Client: What is the target, and where does the antibody meet it?

Consultant: It is an EthD domain-containing protein from leotiomyceta. The antibody Fv is modelled against a largely helical face that mixes polar and nonpolar side chains. All structures and binding effects here are predictions, not measurements.

Client: These are the sequences, each chain numbered sequentially. HC and LC mark the antibody's heavy and light chains.

Target: MGKSQGLFSVTISAKRKPGMDEDAYHKYISETHAGHLKHLLVEKKIVDYTMDIENLFPNLPSINRSPYDAFVTIVFRNIEDYVSVKNDPHYMSVVNPDHGNFADGPSTMMSFGWFEKHVADGKLVEG

Starting antibody: VH: EVQLQQSGAELVRPGALVKLSCKASGFTFTSYVIHWVKQRPEQGLELIGWIYFGNGVTIYDPKFQDKASITADTSSNTAYLQLSSLTSEDTAVYYCARNDFLALAYWGQGTTLTVSS VL: DIKMTQSPSSMSASLGESVTITCKASRDIFKELSWYQQKPWKSPKTLIYYADRLNDGVPSRFSGSGSGQDYSLTISSLESDDTATYYCLQLFTKYFTFGSGTKLELK

Modelled complex:
């Protein structure tokens, strides 16, 4: 078990809704969707909320590129903090249904894991 | 152990008011919601509403907005469902249940309400 | 509001057969769907959560599948204990919606 930092994460691997413009998707998730969610995450003591948005450097050689358009990670110390986000009336009324405006449900994947930082802001993280 | 213990059966007259209870144990209740679900005899299940214990906010299905009042007492870990202006349409079994990540994983035993003239 | 269309409303089948019950949502619900078994005079029992995850203690002859709007519960090798009413439930929005139920009887 990851003993050094006491952090857990959920990662959503997502594709954009069929037919949605790529730049529109990027703008929507970064501004509109994140805007709906980020203050609730702070209220519930979530540690970190990040998005990796794909198709940067499309000509960079690699062995395999991911088929997903985005990876969204939420980091927490206690499962109860994450549960309290998902059960919050704001999440159920606003945040969760908003996924229908930009995400493809059939291709969405969810992963839970231990989260570790080893370098943050250009500095080594002490364990 | 997570447990939801509901109050006993009620037999009441039309026009009356009744308050049903659901006592929770075995979990950190402030991170969770309790849902109230109605099932009329030989009918399906339907949502009445739910209460989030973290901030006390309630959500009601619109058809129960003027019928039901959901409250909680944090000192006793108990959720309540109050039903007013009772009619024969309110005769049903009422369940409380806890939402656990995309499922109502824990159910109370149900409370039978009979509204009879 | 999300409408859940569950079918069939009732069915009969023989011991050892395989049956499939379906639920269709009026919009993409991102696999936020669960399946329940209810026997007379009993509370519902959770079979499947997140469309295809088997709940603890549930026999592996129960399976769930689906994504988007279309979801199924399959019961293989039917046993007499499987006589019950089955419901789907979406928990994607604040007004969670049950399917109308499927009453399963064995011949």
């Amino acid at each position: 078990m990851g003993k050094s930092q006491g952090l857990f994460s959920v990662t959503i691997s997502a594709k954009r809704k069929p037919g949605m413009d790529e730049d529109a998707y990027h703008k929507y998730i970064s501004e509109t969707h994140a805007g709906h969610l980020k203050h609730l995450l702070v209220e519930k003591k979530i540690v970190d909320y990040t998005m990796d948005i794909e198709n940067l450097f499309p000509n960079l050689p690699s062995i395999n590129r991911s088929p997903y358009d985005a990876f969204v990670t939420i980091v927490f110390r206690n499962i109860e903090d994450y549960v309290s986000v998902k059960n919050d009336p704001h999440y159920m009324s606003v945040v969760n249904p908003d996924h229908g405006n930009f995400a493809d449900g059939p291709s969405t994947m969810m992963s839970f894991g231990w989260f570790e930082k080893h370098v943050a802001d250009g500095k080594l993280v002490e364990g | 152990e997570v447990q939801l213990q509901q109050s006993g059966a009620e037999l009441v007259r039309p026009g009356a008011l009744v308050k049903l209870s659901c006592k929770a144990s075995g979990f950190t209740f402030t991170s969770y919601v309790i849902h109230w679900v109605k099932q009329r005899p030989e009918q399906g299940l339907e949502l009445i509403g739910w209460i989030y214990f973290g901030n006390g906010v309630t959500i009601y299905d619109p058809k129960f907005q003027d019928k039901a009042s959901i409250t909680a007492d944090t000192s006793s870990n108990t959720a309540y469902l109050q039903l007013s202006s009772l009619t024969s349409e309110d005769t049903a079994v009422y369940y409380c249940a806890r939402n656990d990540f995309l499922a109502l994983a824990y159910w109370g035993q149900g409370t039978t309400l009979t509204v009879s003239s | 509001d999300i409408k859940m269309t569950q079918s069939p409303s009732s069915m009969s089948a023989s011991l050892g057969e395989s049956v499939t019950i379906t639920c269709k949502a009026s919009r993409d619900i991102f696999k936020e769907l669960s399946w329940y078994q209810q026997k007379p005079w009993k509370s519902p029992k959770t079979l499947i959560y997140y469309a295809d995850r088997l709940n603890d203690g549930v026999p592996s002859r129960f399976s769930g599948s689906g994504s988007g709007q279309d979801y199924s519960l399959t019961i293989s090798s039917l046993e007499s204990d499987d006589t019950a009413t089955y419901y789907c439930l979406q928990l994607f929005t604040k007004y969670f919606t049950f399917g109308s139920g499927t009453k399963l009887e064995l011949k």

Calling the best design so far the parent, where does the variant with HC V33P and HC F101I land relative to it?

Consultant: Below it in predicted binding. HC F101 lies against target I79, Y82 and V83, whereas isoleucine meets target K86 instead. Proline keeps the valine's contact with target N87, but LC K94 leaves target M92. Losing the ring's nonpolar packing may be the cost, though proline could also strain its loop.

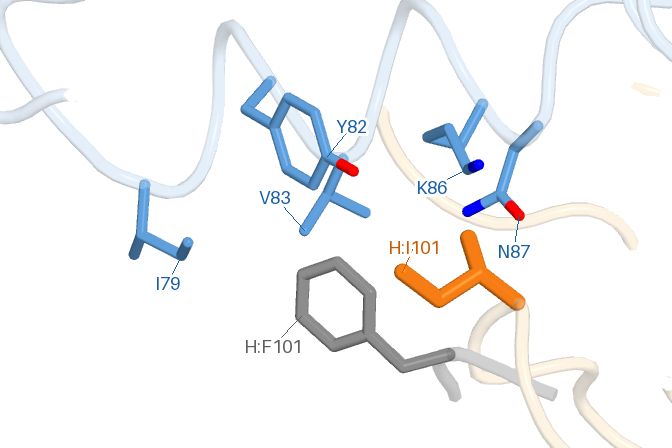
HC F101I, with the old side chain gray, the new one orange, and target I79, Y82, V83, K86 and N87 blue. In every panel, a dashed line is a polar contact in that particular model; the discussion ignores those that don't recur across predictions.

Client: If the HC F101T variant were built, would it beat the parent?

Consultant: Probably not; it is predicted to fall far short. No reliable bound arrangement emerges. Threonine is presumably too small and polar to replace a ring covering target I79, Y82 and V83.

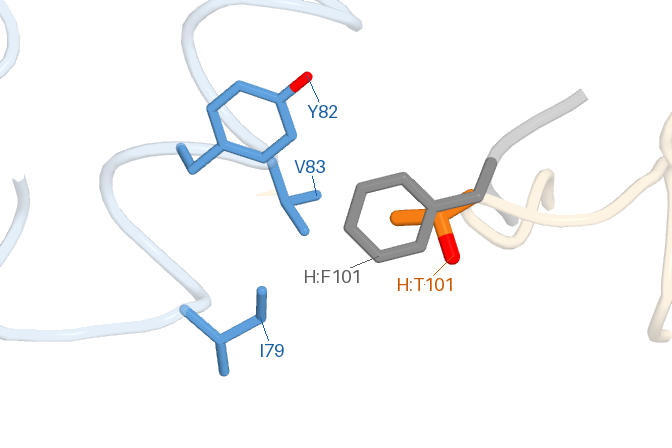
HC F101T, overlaid on the parent's pose beside target I79, Y82 and V83.

Client: Would I regret ordering HC Y32R with LC F30T?

Consultant: Probably; predicted binding gets much worse. In the parent, HC Y32 rests on target E80 and V83, while LC F30 covers target H99, G100 and A103 through G105. Flat rings suit such exposed stretches of backbone. Removing both aromatics plausibly costs packing, but the variant's placement is uncertain and neither substitution can be singled out.

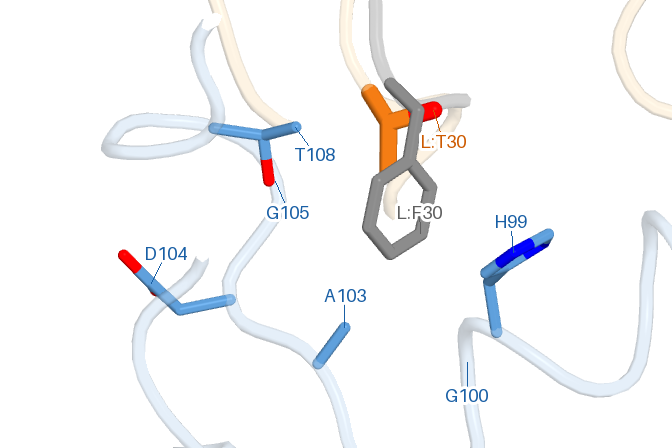
LC F30T, overlaid on the parent's pose near target H99, G100, A103, D104 and G105.

Client: Is the HC N55G variant predicted to be the better binder?

Consultant: No, predicted far worse. HC N55 only grazes target D88 and P89, and the variant has no dependable pose, so contacts don't explain the drop. Glycine might loosen the loop that carries HC Y52.

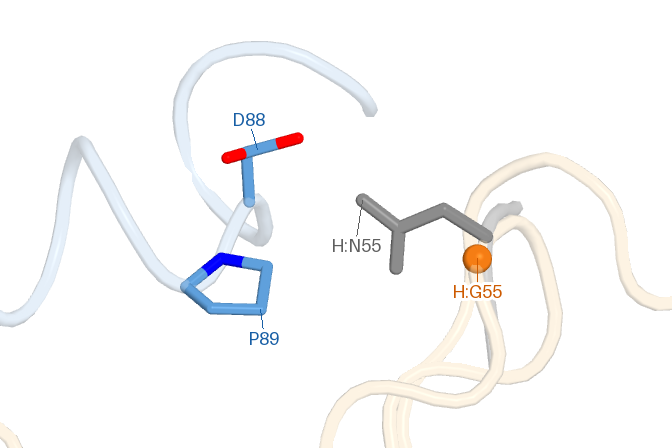
HC N55G beside target D88 and P89.

Client: With HC V33S and LC L91S, would the antibody hold on more firmly?

Consultant: Yes, more firmly by prediction, and this becomes the parent. HC S33 only brushes target N87, where valine packs against it, while LC position 91 stays marginal to target M92 and N96. The gains lie elsewhere: HC N99 hydrogen-bonds to target N87, and HC S31 settles against target E80. Smaller side chains may let their neighbours approach, though either substitution could be responsible.

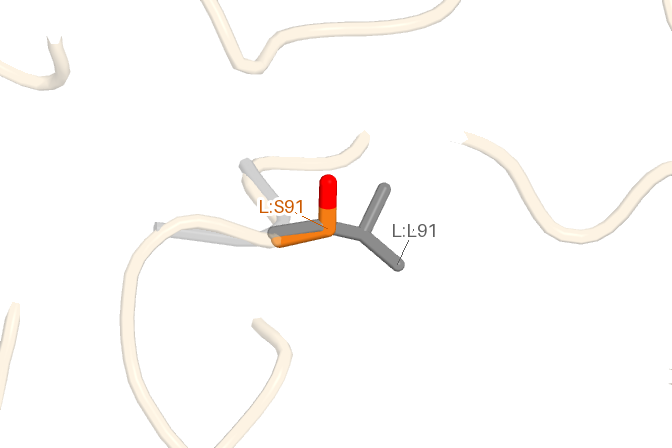
LC L91S, with no target residue near enough to be drawn.

Client: How do HC S33V and LC F92N affect recognition of the target?

Consultant: Predicted recognition suffers badly. LC N92 keeps the backbone hydrogen bond to target N96 but loses the ring's packing against N96 and P97. The restored valine presses on target N87, while HC S31 loses its hold on target E80 and HC Y52 its bond to the target S84 backbone. Both substitutions may contribute.

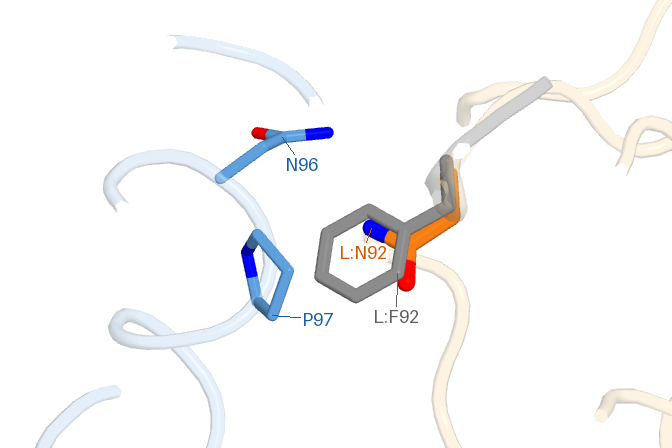
LC F92N beside target N96 and P97.

Client: Where does HC S31I with LC T93V land?

Consultant: On par in the predictions, so the parent stays. Isoleucine gives up the serine's hydrogen bond to the target E80 backbone and adds contact with target V83, perhaps an even trade. Its own backbone still bonds to target N87. LC V93 meets target P97 just as the similarly shaped threonine does.

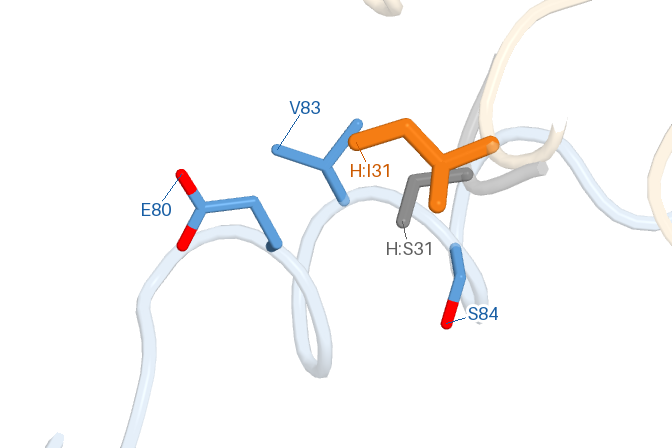
HC S31I beside target E80, V83 and S84.

Client: Would a variant with HC F101L and LC T93Y beat the parent?

Consultant: Most likely, yes; it is predicted better, and both substitutions carry forward. HC F101 in this parent touches target Y82 and K86; leucine keeps those and adds V83 and F112. LC Y93 stays on target P97. HC S33 gains hydrogen bonds to target N87 as HC S31 loses its own, and LC F92 reaches target H99. Meanwhile LC F30 leaves target G100, and LC E32 stops bonding to target N96.

Leucine may fit this nonpolar patch better than a rigid ring, or than isoleucine and threonine, which branch near the backbone. The tyrosine could share the credit, however.

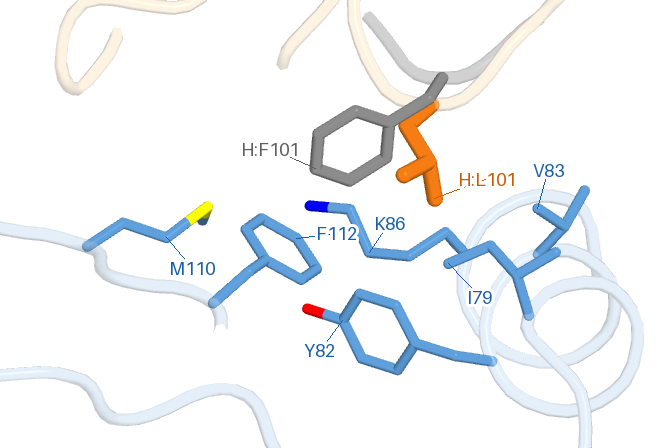
HC F101L among target I79, Y82, V83, K86, M110 and F112.

Client: Is HC N99L with LC F92N something I'd regret ordering?

Consultant: Probably; expected binding falls steeply. HC L99 replaces a hydrogen bond to target N87 with simple packing. LC N92 retains its backbone bond but sheds the ring's contacts with target N96 and H99, although LC F30 regains target G100. Both variants containing LC F92N fare badly, which suggests the ring matters without isolating it.

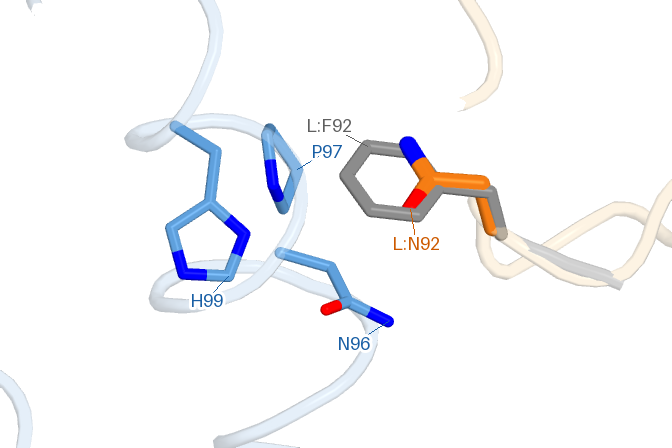
LC F92N beside target N96, P97 and H99.

Client: Is HC S31E with HC Y52H predicted to bind better?

Consultant: No, predicted much worse, with no trustworthy pose. In the parent, HC Y52 hydrogen-bonds to target K44 and the S84 backbone, and lies along N87, D88 and P89. Histidine may be too short to do the same. Glutamate, replacing a serine bonded to the target E80 backbone, could also be repelled by that acidic residue.

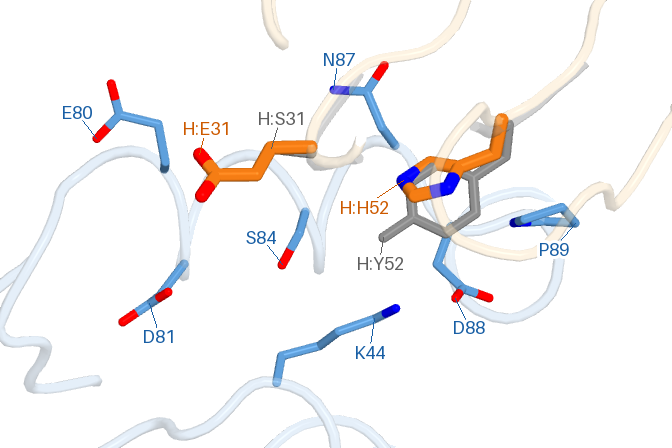
HC Y52H and HC S31E, overlaid on the parent's pose near target K44, E80, S84, N87, D88 and P89.

Client: Would HC L102F give a firmer hold?

Consultant: Yes, the modelled hold is firmer, making this the parent. HC L102 has no consistent target contact, whereas phenylalanine reaches target M110 and F112 on a strand. This substitution stands alone, so the gain is its own. The likely reason is that the larger ring spans a gap to methionine and phenylalanine, both good partners for an aromatic.

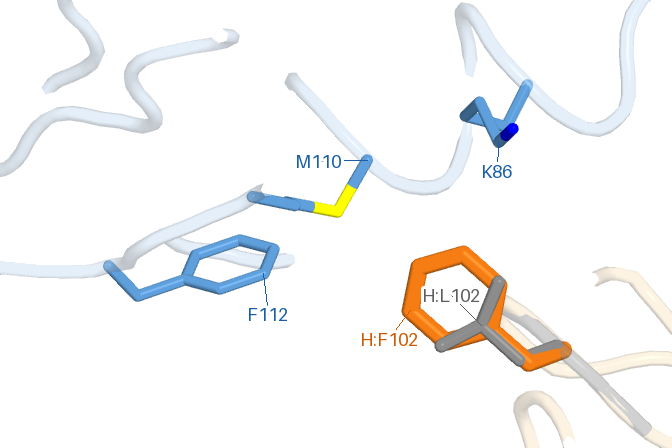
HC L102F beside target K86, M110 and F112.

Client: What do HC L101R and LC F96Y do to recognition?

Consultant: It is predicted to suffer greatly, and the variant cannot be placed with confidence. HC L101 nestles among target Y82, V83, K86 and F112, so arginine would bring a positive charge into a greasy patch beside a lysine. Tyrosine would add a hydroxyl where LC F96 meets target M92. I suspect the arginine more, but the effects aren't separated.

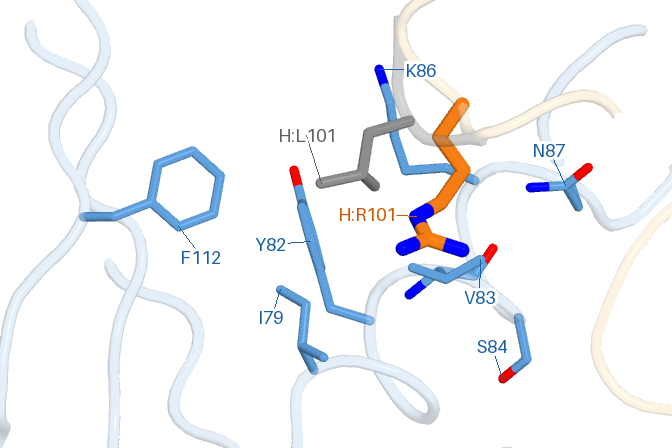
HC L101R, overlaid on the parent's pose near target Y82, V83, K86 and F112.

Client: Where does HC N99L with HC D100S land?

Consultant: On par in predicted binding, and the parent is kept. Leucine again packs against target N87 instead of hydrogen-bonding, and HC S100 merely skims that residue, losing the backbone bond that HC D100 makes. These bonds seem replaceable here, which points further toward LC F92N as the trouble in the earlier pairing with HC N99L.

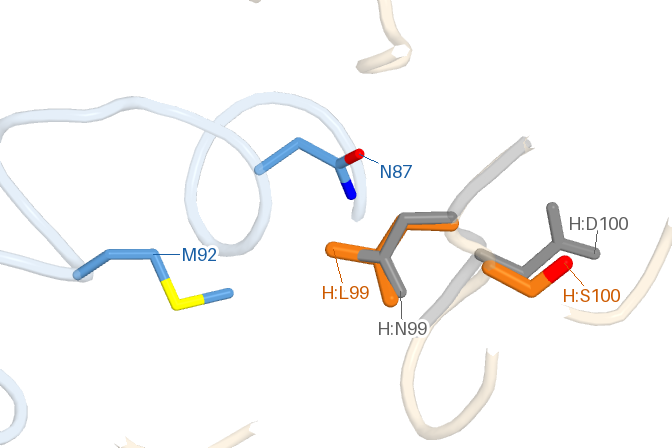
HC N99L and HC D100S near target N87 and M92.

Client: Assuming HC Y52W with HC F102Q were built, would it beat the parent?

Consultant: Probably not; it is expected to fall far short. Tryptophan rests against target S84, N87 and P89 but lacks the tyrosine's hydrogen bonds to K44 and the S84 backbone. Glutamine abandons target M110 and F112 for M92 and a bond to the K86 backbone. HC S33 also loses its bonds to target N87, and HC I59 leaves target P89. New contacts, from the HC N99 backbone to target N87 and from LC F30 to target G100, apparently cannot compensate.

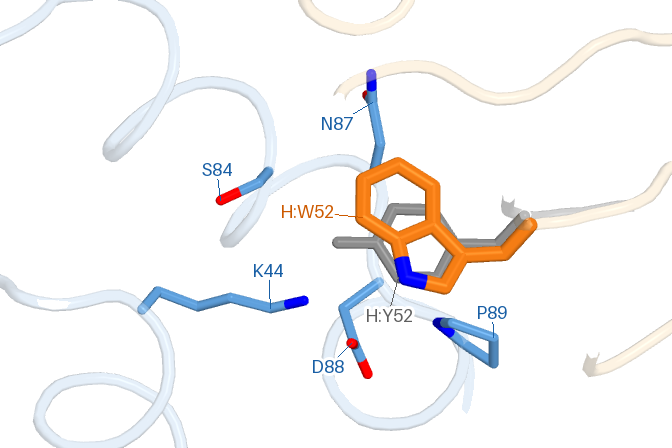
HC Y52W beside target K44, S84, N87, D88 and P89.

Client: Which design comes out best overall?

Consultant: The one carrying HC V33S, F101L and L102F with LC L91S and T93Y. It is predicted to bind far better than the start, with a confidently modelled interface.

Its sequence is: VH: EVQLQQSGAELVRPGALVKLSCKASGFTFTSYSIHWVKQRPEQGLELIGWIYFGNGVTIYDPKFQDKASITADTSSNTAYLQLSSLTSEDTAVYYCARNDLFALAYWGQGTTLTVSS VL: DIKMTQSPSSMSASLGESVTITCKASRDIFKELSWYQQKPWKSPKTLIYYADRLNDGVPSRFSGSGSGQDYSLTISSLESDDTATYYCLQSFYKYFTFGSGTKLELK

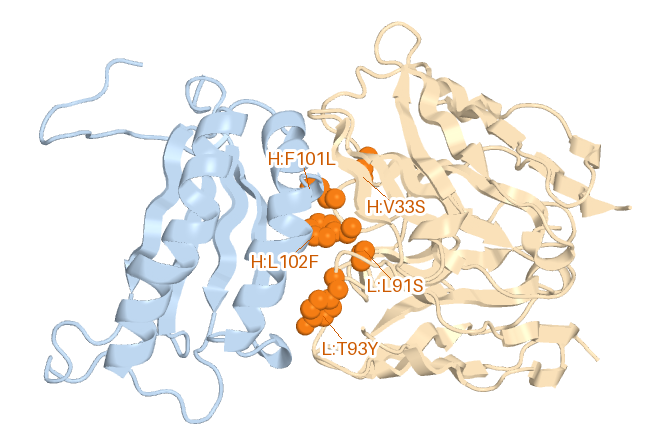
The final complex, with the target pale blue, the antibody pale orange, and side chains that differ from the start as orange spheres.

Client: So what does this target want from a binder?

Consultant: The predictions favor nonpolar cover for target Y82, V83, M110 and F112, with leucine at HC 101 and, most clearly, phenylalanine at HC 102. Around target N87 they favor a small polar residue at HC 33, with HC Y52 bonding to target K44 and S84. Rings at LC 30 and LC 92 appear to suit the target stretch from N96 to G105, while HC 31, 99 and 100 and LC 93 tolerate some change.

They disfavor polar or charged side chains at HC 101 and 102, glycine at HC 55, acid near target E80, and replacing HC Y52 or those LC rings. Much of that rests on paired substitutions; the firmest warnings are against HC F101T and HC N55G.